A binder for this site must cover exposed hydrophobic side chains on helices and strands while accommodating the charged groups among them, since burying a charge without a partner is costly. The target is a DUF6974 domain-containing protein from an unclassified Rhodobacter, and the binder is an antibody Fv. Every structure and binding outcome here is computed, not measured.

Target: MAATLINITTQRFASEADMQLRDLRFAKHSDTYLPRLKKAGLIKWTVVRVWNTETKTTYKHIFEYENAESFHNCAPIWKEMSEIVFAGIDVKISADRGIVAEEYIL

Starting antibody: VH: QVQLLESGGGLVQPGGSLRLSCAASGFTFDDYSMSWVRQAPGKGLEWVSGIDYDEYSKYYADSVKGRFTISRDNSKNTLYLQMNSLRAEDTAVYYCARLHEMGPILGPLAYWGQGTLVTVSS VL: QSVLTQPPSASGTPGQRVTISCSGSSSNSVFVFLSWYQQLPGTAPKLLIYKDDKRPSGVPDRFSGSKSGTSASLAISGLQSEDEADYYCSAWDLIRGTRVFGGGTKLTVL

Modelled complex:
């Protein structure tokens, strides 16, 4: 199934320790949340560790949703998960949201 | 019971500034995306601005971009609209509105306040 | 600029069925989460229909929404004098990242 809506979330952690704590908490809770996200219409989640920044403590997350309704329906799941995963972590988060304009499969 | 109460409207000169507030109660405020919608006298509804529940995503109609700033204070259950460089065409009743369901700004606006009048005139 | 087009007026007599259309511009807009609002004179808008055809609690079942291709319709059956109001469709434009309201339809009950 092809995605029609993409969310790109950037997480800029203050430290590697904050990053590692996020990673450990996500690993602990992923079995709870990944099936719920899939059922709500998340198709694919790619985590990119960015190498060309000053601190090397940045992830970019690429979320591929079936459609706008799937994006909407995932929001309460994301909120619940993020309150657990990011508690006490110093991170700045931003997001870019858009629809797929072109796709080339090679 | 969901309640939204706008305040801060009034008479202001062109080029002036005004800050609208929307006091919210009866729901978990930080779960919901919010919008401002205005209606000029005798005219239709015009969406002005919205803010996602996560606060970092803010949206503006082209007619107000660069002049208006939306914000929220989740500790006070209050939505704000800072209006700068006001023009006569900003004269309208301003409504605060909440989405029907928790989610990003995309969803329908189920709960509305009674509005606050902003008049921009010399 | 995004446009949702509605007829400026509609009319009917008590007991009749009236429909109000809403269609999106083809000018590179992708509209989602179409909803309908009623505005009685001197009052705030009220959500009538969301997700194309769903009614919130408290909205009578004589109000219905439907979708046909790229157009949407609000239908009011068993028309009553208190239905005299302005009706707006609205959707989110995924291209521009803004909400859009239609121009509104003034419904007169004759």
């Amino acid at each position: 199934m092809a995605a029609t809506l993409i969310n790109i979330t950037t997480q800029r952690f203050a430290s590697e320790a904050d990053m590692q704590l996020r990673d450990l908490r996500f690993a602990k809770h992923s079995d709870t949340y990944l099936p719920r996200l899939k059922k709500a219409g998340l198709i694919k989640w790619t985590v990119v560790r960015v190498w060309n920044t000053e601190t090397k403590t940045t992830y970019k997350h690429i979320f591929e949703y079936e459609n706008a309704e799937s994006f909407h329906n995932c929001a309460p799941i994301w909120k619940e998960m993020s309150e657990i995963v990011f508690a006490g972590i110093d991170v700045k988060i931003s997001a870019d949201r858009g629809i797929v304009a072109e796709e080339y499969i090679l | 019971q969901v309640q939204l109460l706008e305040s801060g409207g009034g008479l202001v000169q062109p080029g002036g500034s005004l800050r609208l507030s929307c006091a919210a109660s009866g729901f978990t405020f930080d779960d919901y995306s919010m919008s401002w919608v205005r209606q000029a006298p005798g005219k239709g509804l015009e969406w002005v601005s919205g803010i996602d529940y996560d606060e970092y995503s803010k949206y503006y109609a082209d007619s107000v971009k660069g002049r208006f700033t939306i914000s929220r204070d989740n500790s006070k259950n209050t939505l704000y609209l800072q209006m700068n460089s006001l023009r006569a065409e900003d004269t309208a009743v301003y409504y605060c509105a909440r989405l029907h369901e928790m989610g990003p700004i995309l969803g329908p606006l189920a709960y509305w306040g009674q509005g606050t009048l902003v008049t921009v005139s010399s | 600029q995004s446009v949702l087009t509605q007829p400026p007026s509609a009319s009917g007599t008590p007991g009749q069925r009236v429909t109000i259309s809403c269609s999106g511009s083809s000018s590179n807009s992708v509209f989602v989460f179409l909803s309908w609002y009623q505005q009685l004179p001197g009052t705030a808008p009220k959500l009538l229909i969301y997700k194309d055809d769903k009614r919130p609690s408290g909205v009578p079942d004589r109000f219905s929404g439907s979708k046909s291709g790229t157009s949407a319709s609000l239908a009011i059956s068993g028309l009553q004098s208190e239905d005299e109001a302005d009706y707006y469709c609205s959707a989110w434009d995924l291209i521009r990242g803004t909400r859009v309201f239609g121009g509104g339809t003034k419904l007169t009950v004759l």

Numbering is sequential along each chain. Antibody residues are marked heavy-chain or light-chain, and unmarked residues are the target's. Each candidate is built from and compared with the reference, the best design so far.

## Candidate 1

Problem: Heavy-chain P104, in CDR-H3, rests against F71 and H72. What does P104H do?

Solution: It is expected to enhance affinity and becomes the reference. The histidine keeps F71 and hydrogen-bonds to H72 through its backbone, while heavy-chain L106 also reaches H72. Replacing proline frees a backbone NH, which probably helps.

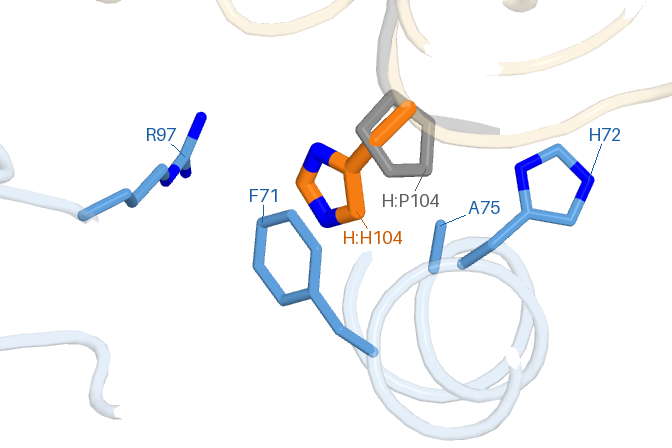
Heavy-chain P104H beside F71, H72, A75 and R97, with the old side chain gray, the new orange and target residues blue. Each close-up shows one of several predicted models, with close polar atoms joined by dashes; only those that persist from model to model count as bonds in the text.

## Candidate 2

Problem: Heavy-chain H104 holds F71 and H72, and heavy-chain G107 grazes H72. How does H104P/G107T fare?

Solution: It comes out behind in the prediction. Both new residues touch H72, but the backbone hydrogen bond disappears, consistent with proline being the poorer choice. The threonine's share is unknown.

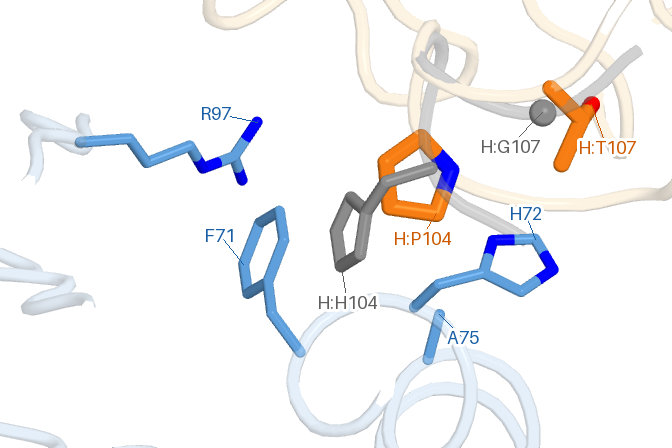
Heavy-chain H104P/G107T near F71, H72, A75 and R97.

## Candidate 3

Problem: Heavy-chain Y56, in CDR-H2, lies against I93, while heavy-chain E101 skims H72. What follows from Y56G/E101D?

Solution: The pair is expected to reduce affinity. The aspartate remains marginal, glycine makes no lasting contact, and heavy-chain H104 loses its hydrogen bond. Uncovering hydrophobic I93 may contribute.

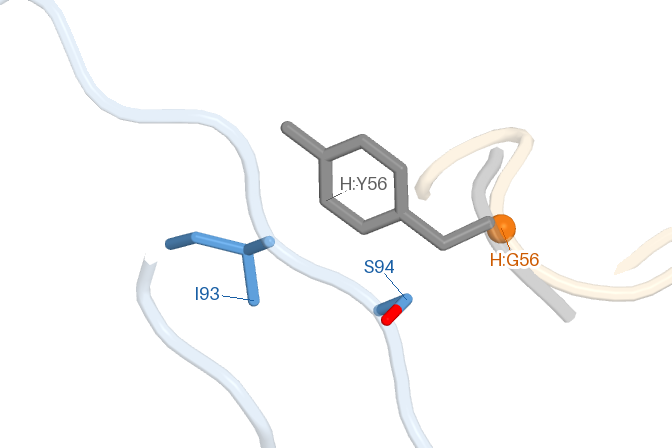
Heavy-chain Y56G near I93 and S94.

## Candidate 4

Problem: Heavy-chain H104 meets F71 and H72, and light-chain F33, in CDR-L1, covers A68, E69 and H72. What if heavy-chain H104Y joins light-chain F33Y?

Solution: The combination is predicted to be tolerated, without gain, so the reference stays. Heavy-chain Y104 adds A75 and R97, but light-chain Y33 loses A68 and heavy-chain S57 loses a hydrogen bond to R97. These effects may cancel.

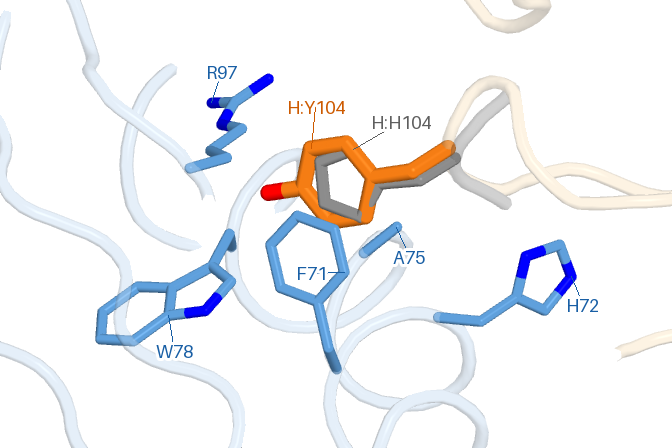
Heavy-chain H104Y among F71, H72, A75, W78 and R97.

## Candidate 5

Problem: Light-chain F33 spans A68, E69 and H72, and light-chain L94, in CDR-L3, touches A68 and I99. How does F33V/L94F compare?

Solution: It is predicted to bind far more weakly. The phenylalanine retains the leucine's partners, but the valine has no steady contact, and light-chain V32 and I95 lose theirs. Valine is probably too short, though the bulkier phenylalanine could also displace its neighbors.

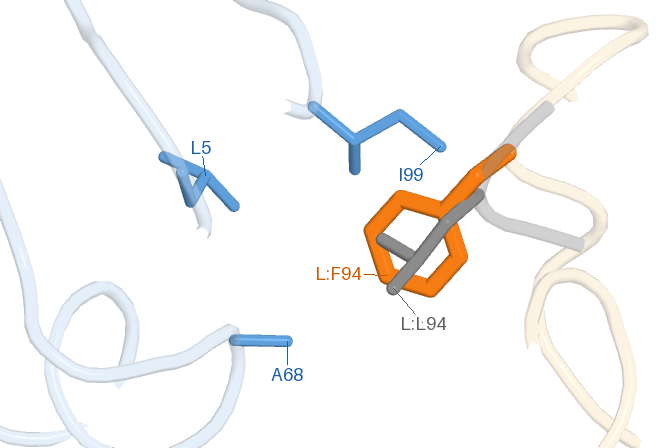
Light-chain L94F near L5, A68 and I99.

## Candidate 6

Problem: Heavy-chain Y56 contacts I93, and heavy-chain S57 hydrogen-bonds to R97. What is the effect of Y56L/S57R?

Solution: It is predicted to be highly damaging. Leucine keeps I93, while arginine bonds to the A95 backbone and forms a salt bridge with D96. Heavy-chain D30 loses a hydrogen bond to K79. A positive charge near R97 may cost more than the new bonds repay.

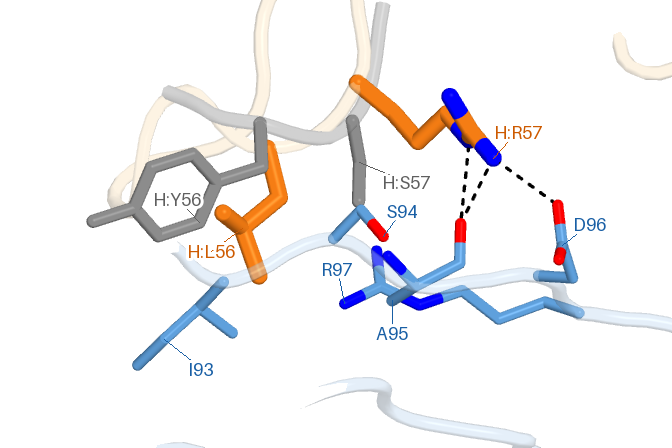
Heavy-chain Y56L/S57R beside I93, S94, A95, D96 and R97.

## Candidate 7

Problem: Light-chain L94 bridges A68 and I99. Does its isomer, through L94I, change anything?

Solution: The mutation is expected to reduce affinity. Isoleucine keeps I99 but misses A68, suggesting that branching next to the backbone fits less well here.

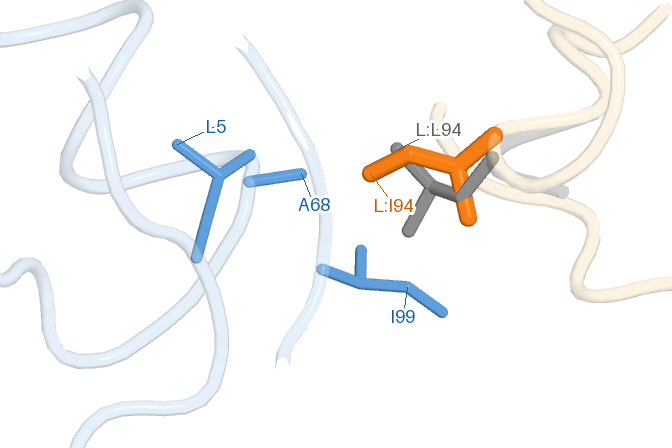
Light-chain L94I near L5, A68 and I99.

## Candidate 8

Problem: Heavy-chain M102, in CDR-H3, leans on P76. What happens with M102Y?

Solution: This candidate is predicted to bind more weakly. Tyrosine adds A75 and K79, but heavy-chain D30 and Y53 lose their hold on K79, including a salt bridge. The ring seems to crowd out existing partners.

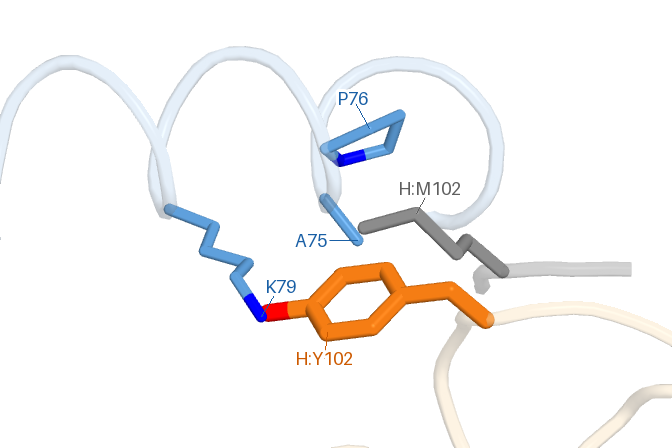
Heavy-chain M102Y beside A75, P76 and K79.

## Candidate 9

Problem: Heavy-chain Y53, in CDR-H2, covers A75 and K79, and light-chain L94 meets A68 and I99. How does heavy-chain Y53D with light-chain L94V fare?

Solution: It comes out far behind in the prediction, with no reliable binding geometry. Both mutations remove hydrophobic surface, but their effects cannot be separated.

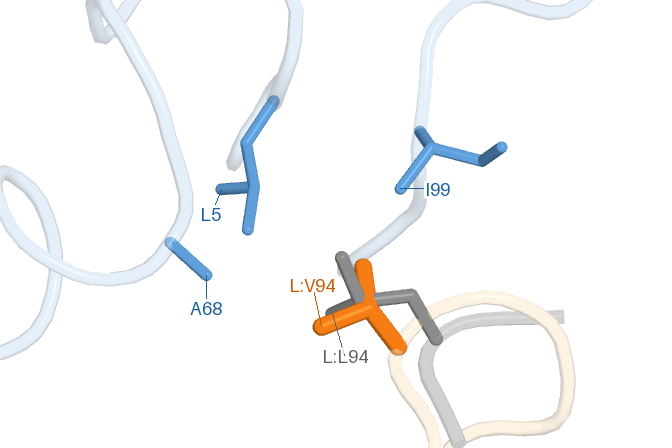
Light-chain L94V near L5, A68 and I99.

## Candidate 10

Problem: The ring of heavy-chain Y53 lies along A75 and K79. What does Y53S do alone?

Solution: It is expected to reduce affinity sharply. Serine hardly reaches K79, and heavy-chain D30 and D31 both lose their salt bridges to it. The ring probably positions the lysine for these partners.

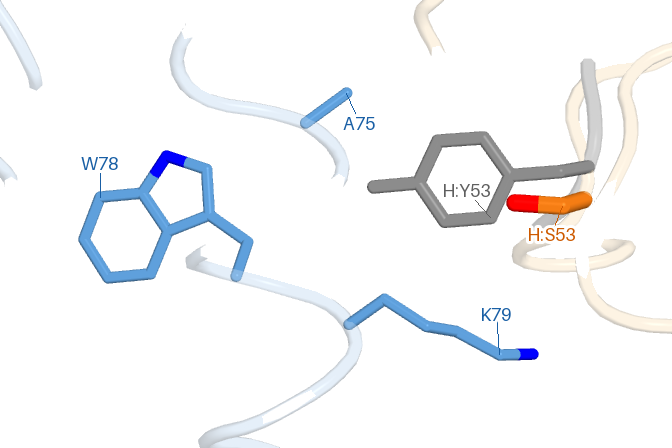
Heavy-chain Y53S beside A75, W78 and K79.

## Candidate 11

Problem: Heavy-chain Y56 sits on I93, and light-chain F33 on A68, E69 and H72. What comes of heavy-chain Y56F with light-chain F33R?

Solution: The pair is predicted to be severely damaging, and its placement is uncertain. Arginine could in principle pair with E69, yet as the more drastic change it is the likelier cause.

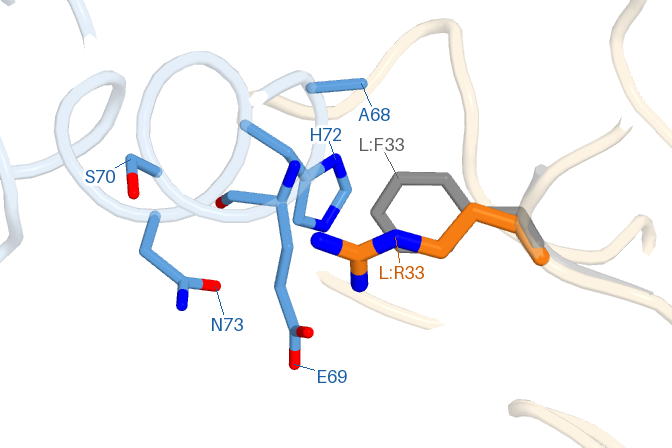
Light-chain F33R, overlaid on the reference pose, with A68, E69, S70, H72 and N73.

## Candidate 12

Problem: Light-chain V30 has no steady target contact, and light-chain I95 touches I99. What does V30N/I95W bring?

Solution: It is predicted to be advantageous and becomes the reference. Asparagine stays clear of the target and tryptophan keeps I99, while light-chain L94 loses A68. The broad ring may cover I99 better, but the contacts do not explain the gain.

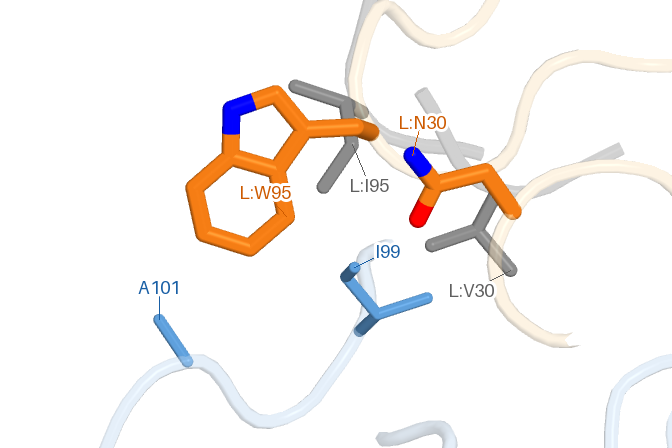
Light-chain V30N/I95W with I99 and A101.

## Candidate 13

Problem: Heavy-chain G103 brushes H72 and A75, while light-chain F33 lies across A68, E69 and H72. How does heavy-chain G103Q with light-chain F33K compare?

Solution: It is predicted to bind much more weakly, without a dependable pose. Lysine may replace the ring poorly, or glutamine may lack room where glycine sat.

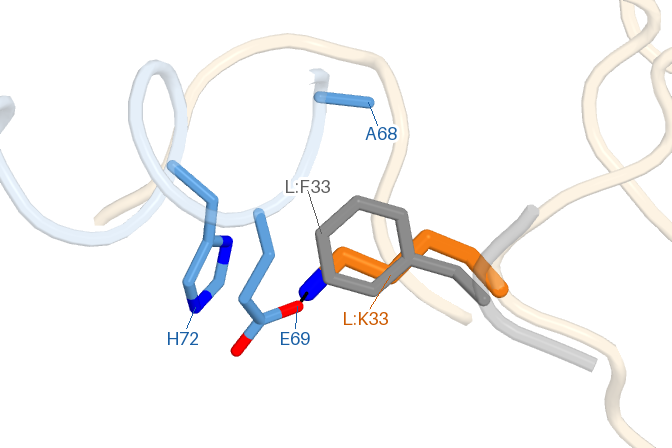
Light-chain F33K near A68, E69 and H72.

## Candidate 14

Problem: Heavy-chain Y56 touches I93, and heavy-chain H104 engages F71 and H72. What results from Y56L/H104F?

Solution: It comes out ahead in the prediction and becomes the reference. Leucine covers I93 and A95, while phenylalanine keeps F71 and the backbone bond to H72 and adds A75 and R97. Broader nonpolar contact may explain the joint gain. Leucine's presence here points to the arginine as candidate 6's likelier liability.

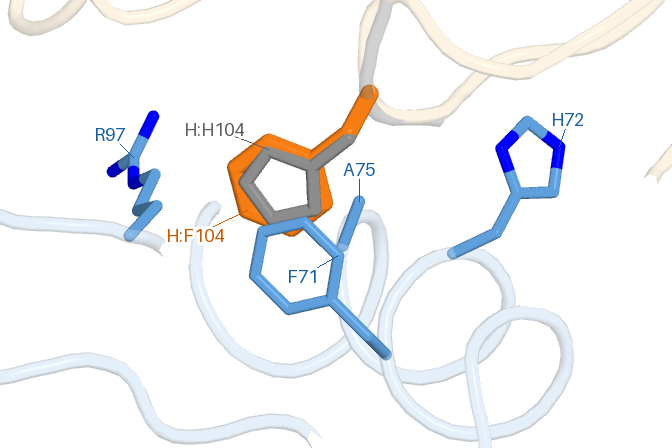
Heavy-chain H104F among F71, H72, A75 and R97.

## Candidate 15

Problem: Heavy-chain S57 now only grazes A95 and R97. What does S57N do?

Solution: It is expected to reduce affinity, although asparagine hydrogen-bonds to the A95 backbone and light-chain K51 gains a salt bridge with E69. The contacts leave this unexplained, but both larger replacements for serine appear in losing candidates.

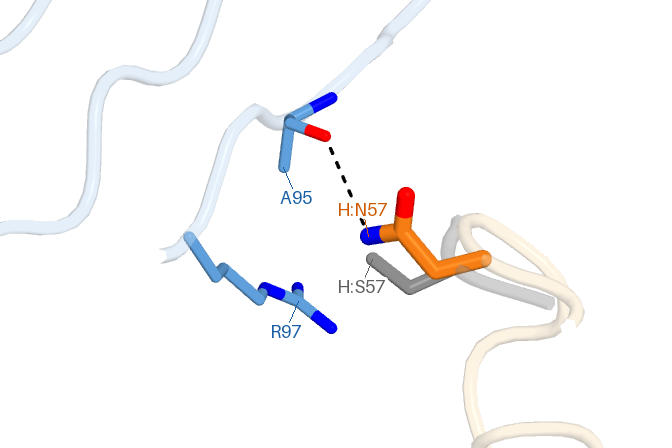
Heavy-chain S57N beside A95 and R97.

## What the target wants

The best design is candidate 14, carrying heavy-chain Y56L/P104F and light-chain V30N/I95W. It is predicted to bind far more tightly than the starting antibody, with a confidently modelled interface.

Final antibody: VH: QVQLLESGGGLVQPGGSLRLSCAASGFTFDDYSMSWVRQAPGKGLEWVSGIDYDELSKYYADSVKGRFTISRDNSKNTLYLQMNSLRAEDTAVYYCARLHEMGFILGPLAYWGQGTLVTVSS VL: QSVLTQPPSASGTPGQRVTISCSGSSSNSNFVFLSWYQQLPGTAPKLLIYKDDKRPSGVPDRFSGSKSGTSASLAISGLQSEDEADYYCSAWDLWRGTRVFGGGTKLTVL

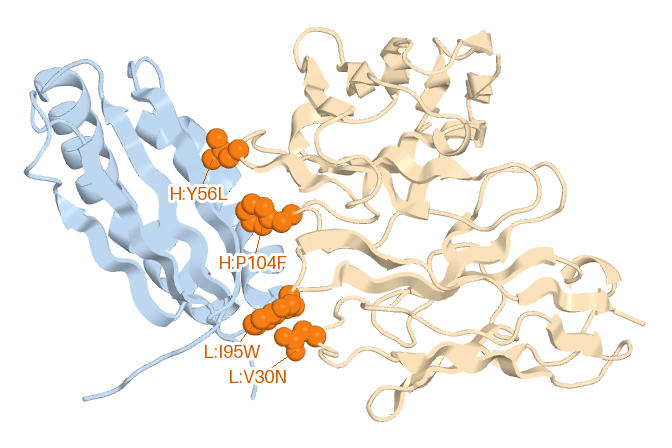
The final complex, with the target pale blue, the antibody pale orange and side chains that differ from the start as orange spheres.

The predictions favor hydrophobic packing flanked by salt bridges. Heavy-chain D30 and D31 pair with K79, apparently supported by the ring of heavy-chain Y53, and heavy-chain D52 and D54 pair with R97. Heavy-chain 104 suits an aromatic residue against F71, with a backbone free to bond to H72. Heavy-chain L56 covers I93 and A95, light-chain F33 spans A68, E69 and H72, and light-chain L94 and W95 cover I99.

The predictions disfavor shrinking heavy-chain Y53, enlarging heavy-chain S57, tyrosine at heavy-chain 102 and isoleucine at light-chain 94. On evidence from paired mutations only, they also disfavor small or positive side chains at light-chain 33. New contacts deserve attention only alongside those they displace.